Designing a minibinder against a ketosteroid isomerase-like protein

The target is a bacterial ketosteroid isomerase-like protein. Its binding site combines an exposed strand edge with a neighboring arginine-rich helix, and the binder is a 63-residue miniprotein. Nothing here rests on binding measurements: every structure and outcome is a prediction.

Target sequence: MTSEQSRDLVRRAWRSFSSRDADTIAAFFTADAEWLAPAGNATATALGGPSHMVGRDAITRFLAVDFHRLFVADVSLDFRGFYADGDVVVVEETMTATPAGGGSYRNDYCFVFELRDGRIHRVREYLDTAAGHRMLGGSAPAQPVTRERSGPPPRPAAPA

Starting binder: MPSQEEIMKAFMLFMEIFAKGANESVTIHVSSKSEDYSYIKLGGKRYNFKEALEMLEEKEKQQ

This is the structural model for those sequences.
Amino acid sequence: MTSEQSRDLVRRAWRSFSSRDADTIAAFFTADAEWLAPAGNATATALGGPSHMVGRDAITRFLAVDFHRLFVADVSLDFRGFYADGDVVVVEETMTATPAGGGSYRNDYCFVFELRDGRIHRVREYLDTAAGHRMLGGSAPAQPVTRERSGPPPRPAAPA
Amino acid sequence: MPSQEEIMKAFMLFMEIFAKGANESVTIHVSSKSEDYSYIKLGGKRYNFKEALEMLEEKEKQQ
């Protein structure tokens, strides 16, 4: 795809993420798509879910259902830009929201979208994990995994 | 009236239609208090839900 086509696709995909419609969201992903977020991130910890989602169904459940269980109100999205080069799109975004346990949540995100055959095949998500834990620690059970494995196995975490 | 979800959907569509280029900064805020506190900021200008809907309707008429 051209860079402009790729950017437009990712903007439409982001609109689908806000729809809470699983079929609409799923249509943007390849069947074997993966979403990679930082291991042990606060969102995944609070939801008890994976940081590395494998397959369209897992990604769709997170985007349509799980995200909204944690971030329940007052969502603010500040998109700095959608930067495309061929089949790759980078999104810089700041999100604020009211989490289920109260208070406020704010994080700066960088998402790298890799497209294949006109669909999202991989998302790599980067964020400030320290900020996430500071803000969600009071709103979810603070039971960190006592043994952090560096390296290969992905840890369950839901991207945001 | 409108739910926070309905407001967010409208603002996302507004961004899709009116944001141009890679570097155009867009802020979307959806408030639980009322639709009057919800806004999209684009091109240095802020639009509440009603204003955003009016612009979406106007764009549709031009097509």
């Amino acid at each position: 795809m051209t860079s402009e086509q790729s950017r437009d696709l990712v903007r439409r995909a982001w609109r689908s993420f806000s729809s809470r419609d699983a079929d609409t969201i799923a249509a943007f992903f390849t069947a074997d798509a993966e979403w990679l977020a930082p291991a042990g991130n606060a969102t995944a910890t609070a939801l008890g879910g994976p940081s590395h989602m494998v397959g369209r169904d897992a990604i769709t459940r997170f985007l349509a259902v799980d995200f909204h269980r944690l971030f329940v109100a007052d969502v603010s999205l500040d998109f700095r830009g959608f930067y495309a080069d061929g089949d790759v799109v980078v999104v810089e975004e700041t999100m604020t929201a009211t989490p289920a346990g109260g208070g406020s949540y704010r994080n700066d995100y960088c998402f790298v979208f890799e497209l294949r055959d006109g669909r999202i095949h991989r998302v790599r998500e980067y964020l400030d994990t320290a900020a996430g834990h500071r803000m969600l620690g009071g709103s979810a059970p603070a039971q960190p995994v006592t043994r952090e494995r560096s390296g290969p196995p992905p840890r369950p975490a839901a991207p945001a | 009236m409108p739910s926070q979800e309905e407001i967010m959907k409208a603002f996302m569509l507004f961004m899709e239609i009116f944001a141009k280029g890679a570097n155009e900064s867009v802020t979307i805020h959806v408030s639980s208090k009322s639709e009057d506190y919800s806004y999209i900021k684009l091109g240095g200008k802020r639009y509440n839900f009603k204003e955003a809907l009016e612009m979406l309707e106007e764009k549709e008429k031009q097509q």

At the start, the binder's first strand pairs with the target's backbone at L77 and F79. Its first helix lays M8, M12 and M15 across the target's W14, V75, L77, F79 and F82, while its E5 and E16 form salt bridges with the target's R20 and R15. Each mutant is compared with the working design, the best so far, and all replacements are in the binder.

1. The mutant with M8V and H29Q ranks worse and is set aside. In the helix, M8 rests on the target's V75 and L77, whereas the shorter valine only grazes the target's S18. Strand position 29 touches the target's S76 with either side chain, so the lost nonpolar contact is the likelier cause.

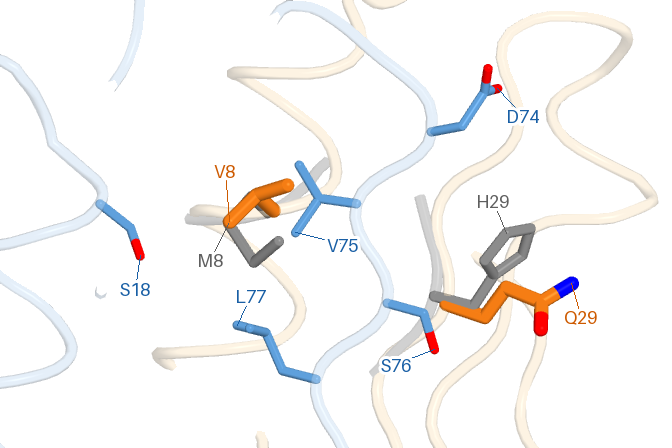
M8V and H29Q near the target's S18, V75, S76 and L77, with old side chains in gray, new ones in orange and target residues in blue. Only one of the repeated predictions is pictured each time, with dashes for its possible hydrogen bonds; only those that persist from model to model count as bonds in the text.

2. With M12F and I28F, the binder is predicted to bind worse. F12 keeps methionine's contacts with the target's W14, R15, S18 and F79 and adds L77. On the strand, F28 keeps its backbone hydrogen bonds and also leans on the target's L77 and F79. More contact is no guarantee of a better fit, and these rigid rings may crowd the same patch.

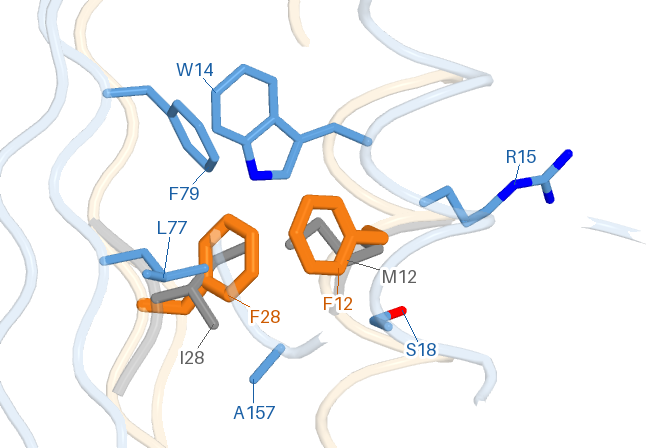
M12F and I28F beside the target's W14, R15, L77 and F79.

3. Combining Q4Y and S31K makes the modelled interaction weaker. Tyrosine trades glutamine's hydrogen bond to the backbone of the target's D74 for contact with V75. Loop residue K31 gains a salt bridge to D74, but the binder's S32 loses a hydrogen bond to it. The new charge pair apparently does not repay the lost bonds.

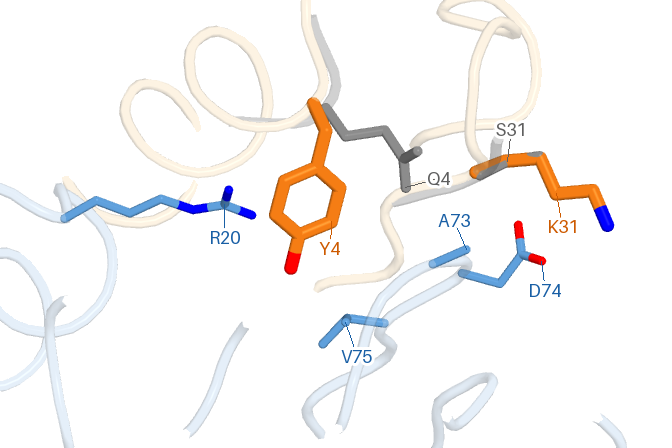
Q4Y and S31K with the target's A73, D74 and V75.

4. M8R with S25R gives a predicted gain and becomes the working design. Loop residue S25 hardly reaches the target, while arginine forms a salt bridge with its D78 and lies against R80, despite their like charge. R8 leaves the target's V75 and L77 for S18, close to the positive R20, and backbone bonds shift at the end of the binder's strand. The salt bridge is a plausible source of the gain, though neither replacement is tested alone.

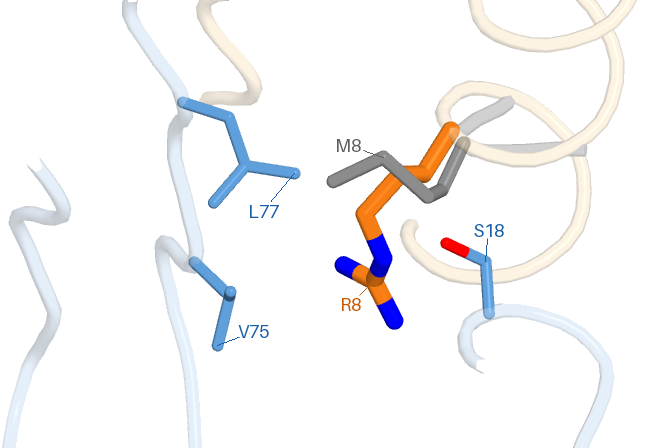
M8R with the target's S18, V75 and L77.

5. The pair R25M and V26T is computed to be unfavorable. Methionine still touches the target's R80 but cannot pair with D78. T26 keeps valine's backbone bond to the target's F79, and the end of the strand regains its starting contacts. This fits the idea that the positive charge at position 25 is useful.

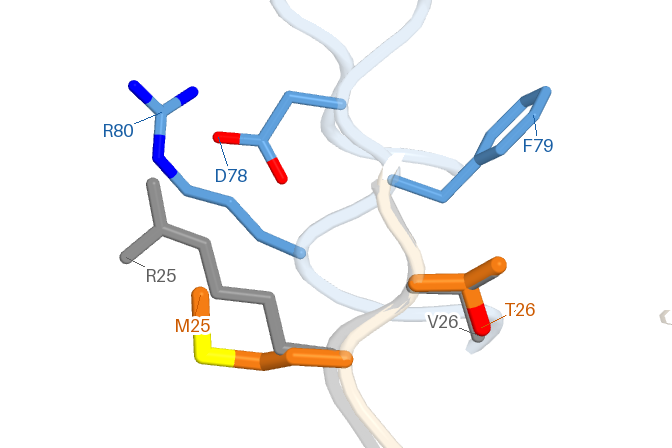
R25M and V26T alongside the target's D78, F79 and R80.

6. A mutant carrying A19E and V26P ranks far worse. Before the change, loop residue A19 just brushes the target's R11, and V26 pairs with the backbone of its F79. Afterward the complex cannot be placed reliably, so the new contacts are unknown. Proline has no backbone NH to donate and probably disrupts the strand pairing.

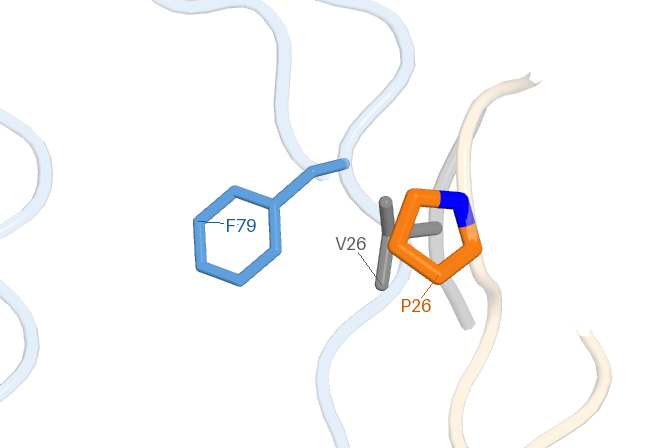
V26P, overlaid on the working design's pose, next to the target's F79.

7. With K9M and G43K the modelled interaction gets stronger, and both are carried forward. Helix residue K9 touches the target's S18 and S19, and methionine extends that contact to R15. Removing a positive charge beside this arginine plausibly helps. The binder's A22 also settles against the target's R7. Loop position 43 makes no lasting target contact before or after, so its contribution is unclear.

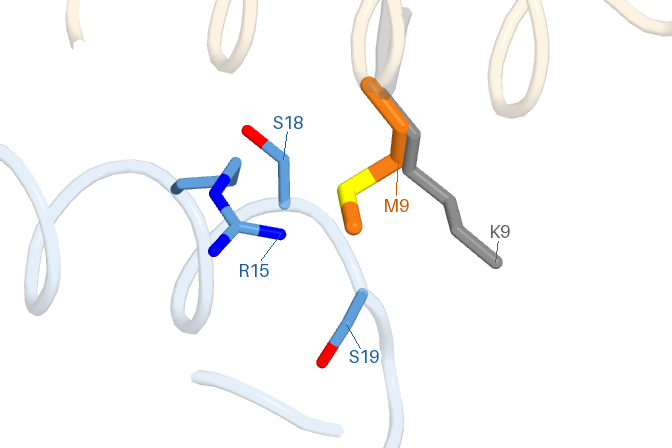
K9M against the target's R15, S18 and S19.

8. N23Y together with I28K produces a large predicted loss. Loop residue N23 lies at the fringe of the target's R80 and Y83, and I28 bonds to the backbone of its L77. The mutant has no dependable binding geometry. Lysine may put a charge against the nonpolar L77 and F79, although the tyrosine could also be responsible.

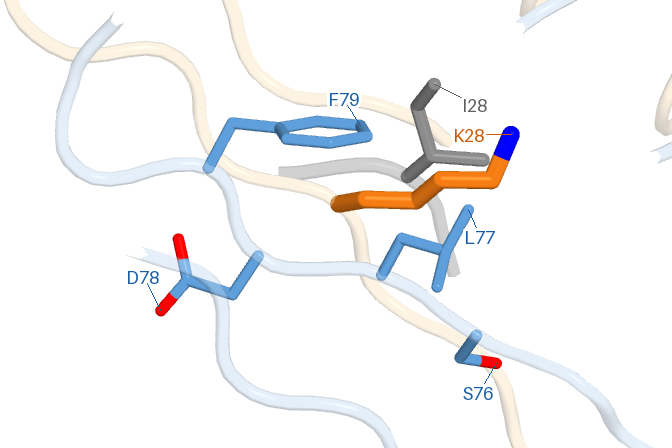
I28K, superimposed on the working design's pose, with the target's S76, L77, D78 and F79.

9. The Q4W and M12Y mutant is predicted to bind much worse. Tryptophan loses the hydrogen bond to the target's D74 backbone and finds no stable partner. Y12 keeps methionine's contacts with the target's W14, R15 and F79 and adds S18. The binder's R8, which in the working design now touches the target's V75 and bonds to its backbone, shifts toward S18 and R20. The larger ring may be displacing its neighbors.

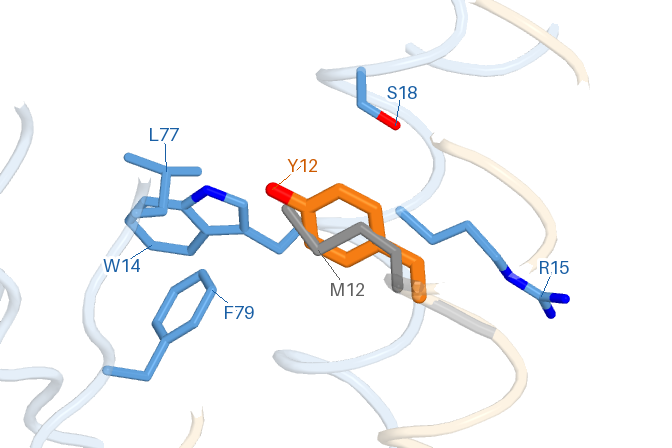
M12Y among the target's W14, R15, S18, L77 and F79.

10. Introducing M9Q and M15K is computed to be strongly unfavorable. In the working design, M9 covers the target's R15, S18 and S19, and M15 covers its F79 and F82. The mutant's position on the target is uncertain. Both replacements make the helix face more polar, and burying lysine against phenylalanines would probably be costly.

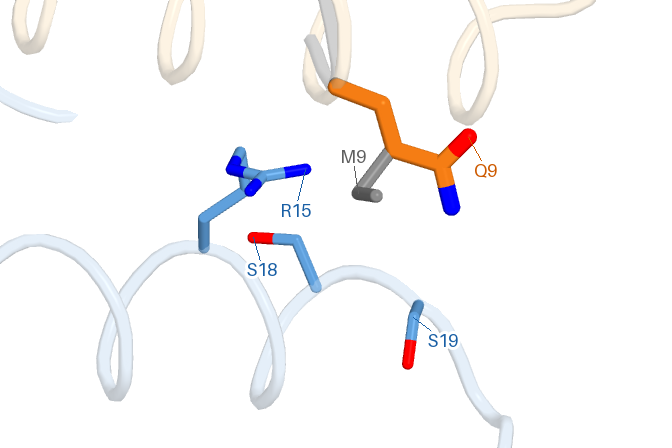
M9Q, placed on the working design's pose, near the target's R15, S18 and S19.

11. Pairing M12Y with R25F ranks far worse. Tyrosine again adds contact with the target's S18, and the binder's R8 again loses its hold on V75. F25 touches the target's R80 but gives up the salt bridge to D78. The repeated shift of R8 suggests that tyrosine fits poorly, though the missing charge may matter too.

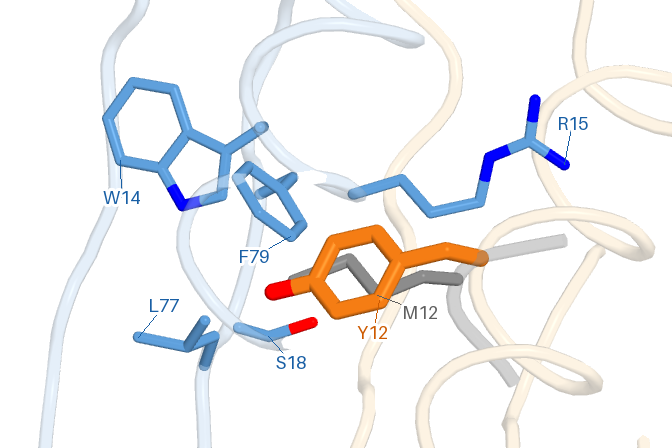
M12Y with the target's W14, R15, S18, L77 and F79.

12. With E5H and M12N, the modelled interaction gets much weaker. H5 touches the target's S19 and R20 but lacks glutamate's salt bridge to R20. N12 stays against the target's R15 and hydrogen-bonds to S18, but no longer reaches W14 or F79. A small polar side chain seems a poor substitute for nonpolar cover over these rings.

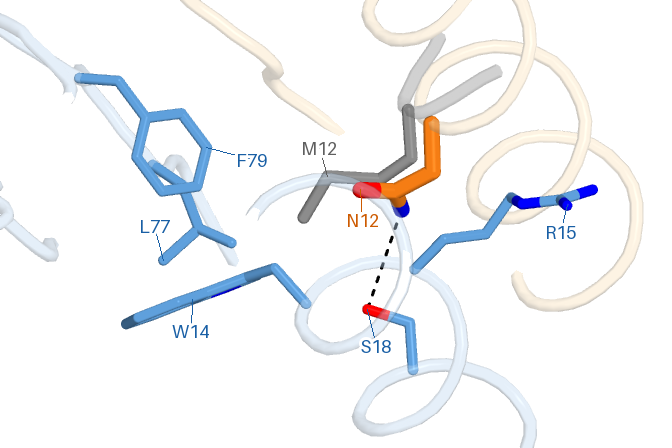
M12N facing the target's W14, R15, S18 and F79.

13. A19R plus K20L is predicted to bind worse. Both original loop residues make only glancing contact with the target. R19 forms salt bridges with the target's E4 and D8, and L20 takes over from the binder's G21 in making a backbone bond to the target's R11. These seemingly useful contacts do not explain the loss.

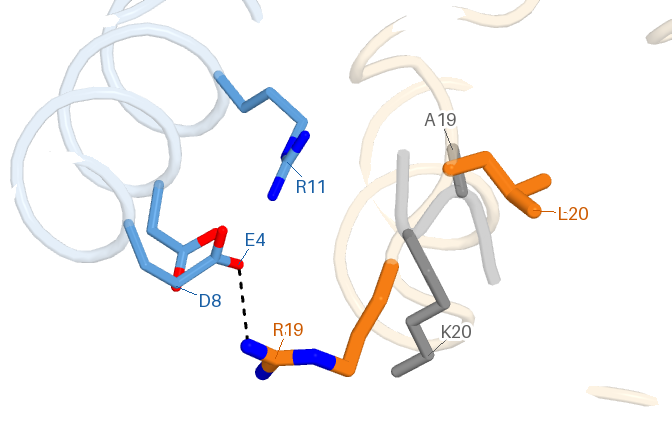
A19R and K20L near the target's E4, D8 and R11.

14. The mutant with M15Y and T27K shows a large predicted loss. Y15 keeps the target's F82 but leaves F79 for R11. K27 touches the target's D78, yet loses threonine's hydrogen bond without forming a salt bridge. The loop around the binder's G21 changes partners, and its R8 lets go of the target's V75, suggesting that the larger side chains disturb the wider fit.

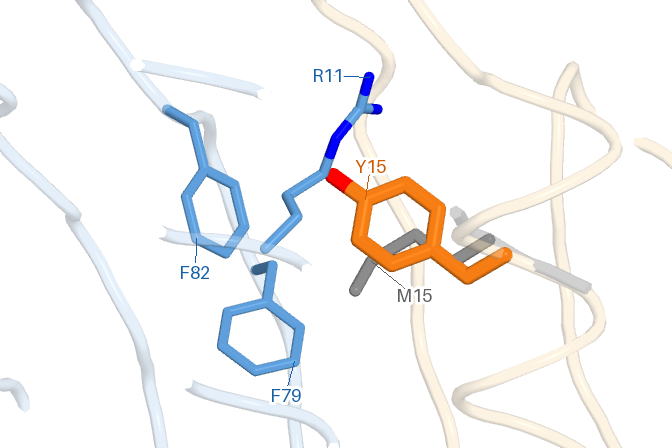
M15Y with the target's R11, F79 and F82.

15. Making E16G and N23D is computed to be unfavorable. Glycine removes both the salt bridge to the target's R15 and the contact with R12, and it also tends to destabilize helices. D23, like asparagine, only skims the target near R80 and Y83. Losing the glutamate is the more likely explanation.

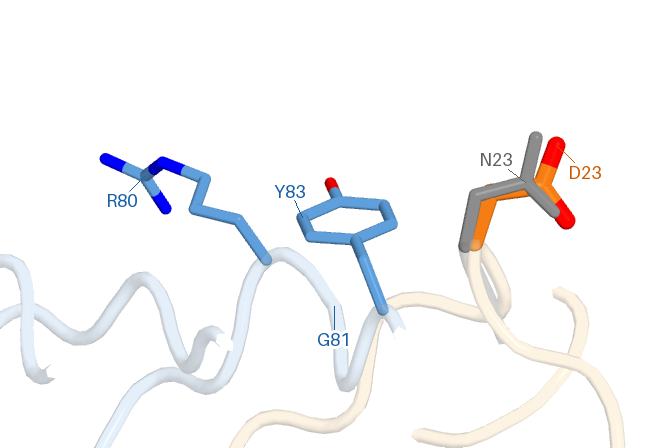
N23D beside the target's R80, G81 and Y83.

16. Q4E with M12L is predicted to bind better, and both are kept. E4 preserves the hydrogen bond to the target's D74 backbone and adds contact with A73, despite approaching D74's negative charge. Leucine keeps the target's R15 and F79 while exchanging W14 for L77, which the binder's I28 now touches too. A compact aliphatic side chain may let helix and strand close around L77, but the two replacements' effects cannot be separated.

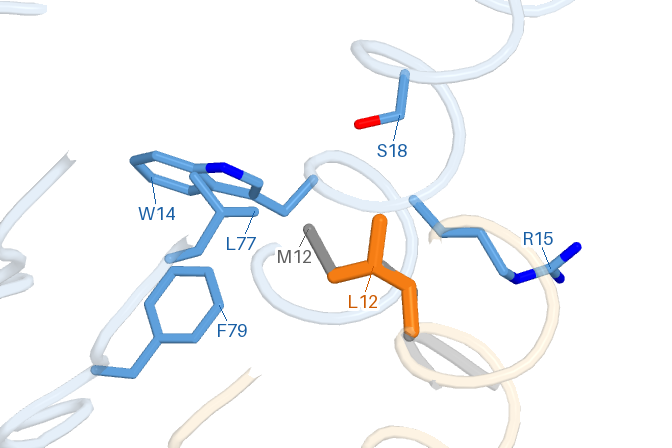
M12L among the target's W14, R15, L77 and F79.

This last mutant is the best design overall. It carries Q4E, M8R, K9M, M12L, S25R and G43K, ranks far better than the start, and has a confidently predicted interface.

Final binder: MPSEEEIRMAFLLFMEIFAKGANERVTIHVSSKSEDYSYIKLKGKRYNFKEALEMLEEKEKQQ

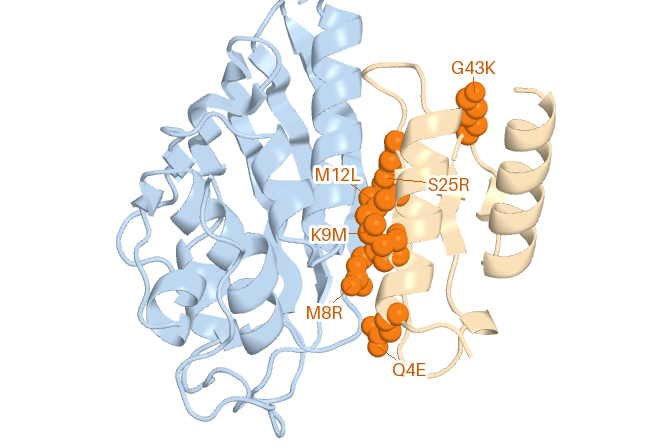
The final complex, with the target in pale blue, the binder in pale orange and side chains that differ from the start as orange spheres.

Because replacements come in pairs, the lessons for single positions are inferences. The predictions favor a binder that pairs its backbone with the target's strand edge, through A22, V26 and I28 to the target's F82, F79 and L77. Over those same target residues they favor nonpolar side chains of moderate size: leucine at binder position 12, methionine at 15 and isoleucine at 28. Methionine at 9 suits the surface around the target's R15.

Around this core, the predictions favor acidic residues at binder positions 5 and 16 for the target's R20 and R15, and arginine at 25 with threonine at 27 for its D78. Binder positions 4, 8 and 32 hold the target's D74 and V75 through hydrogen bonds. They disfavor aromatic rings or polar side chains at 12 and 15, lysine or phenylalanine at 28, proline in the pairing strand, and giving up the established salt bridges. Extra salt bridges at the rim do not by themselves ensure a predicted gain.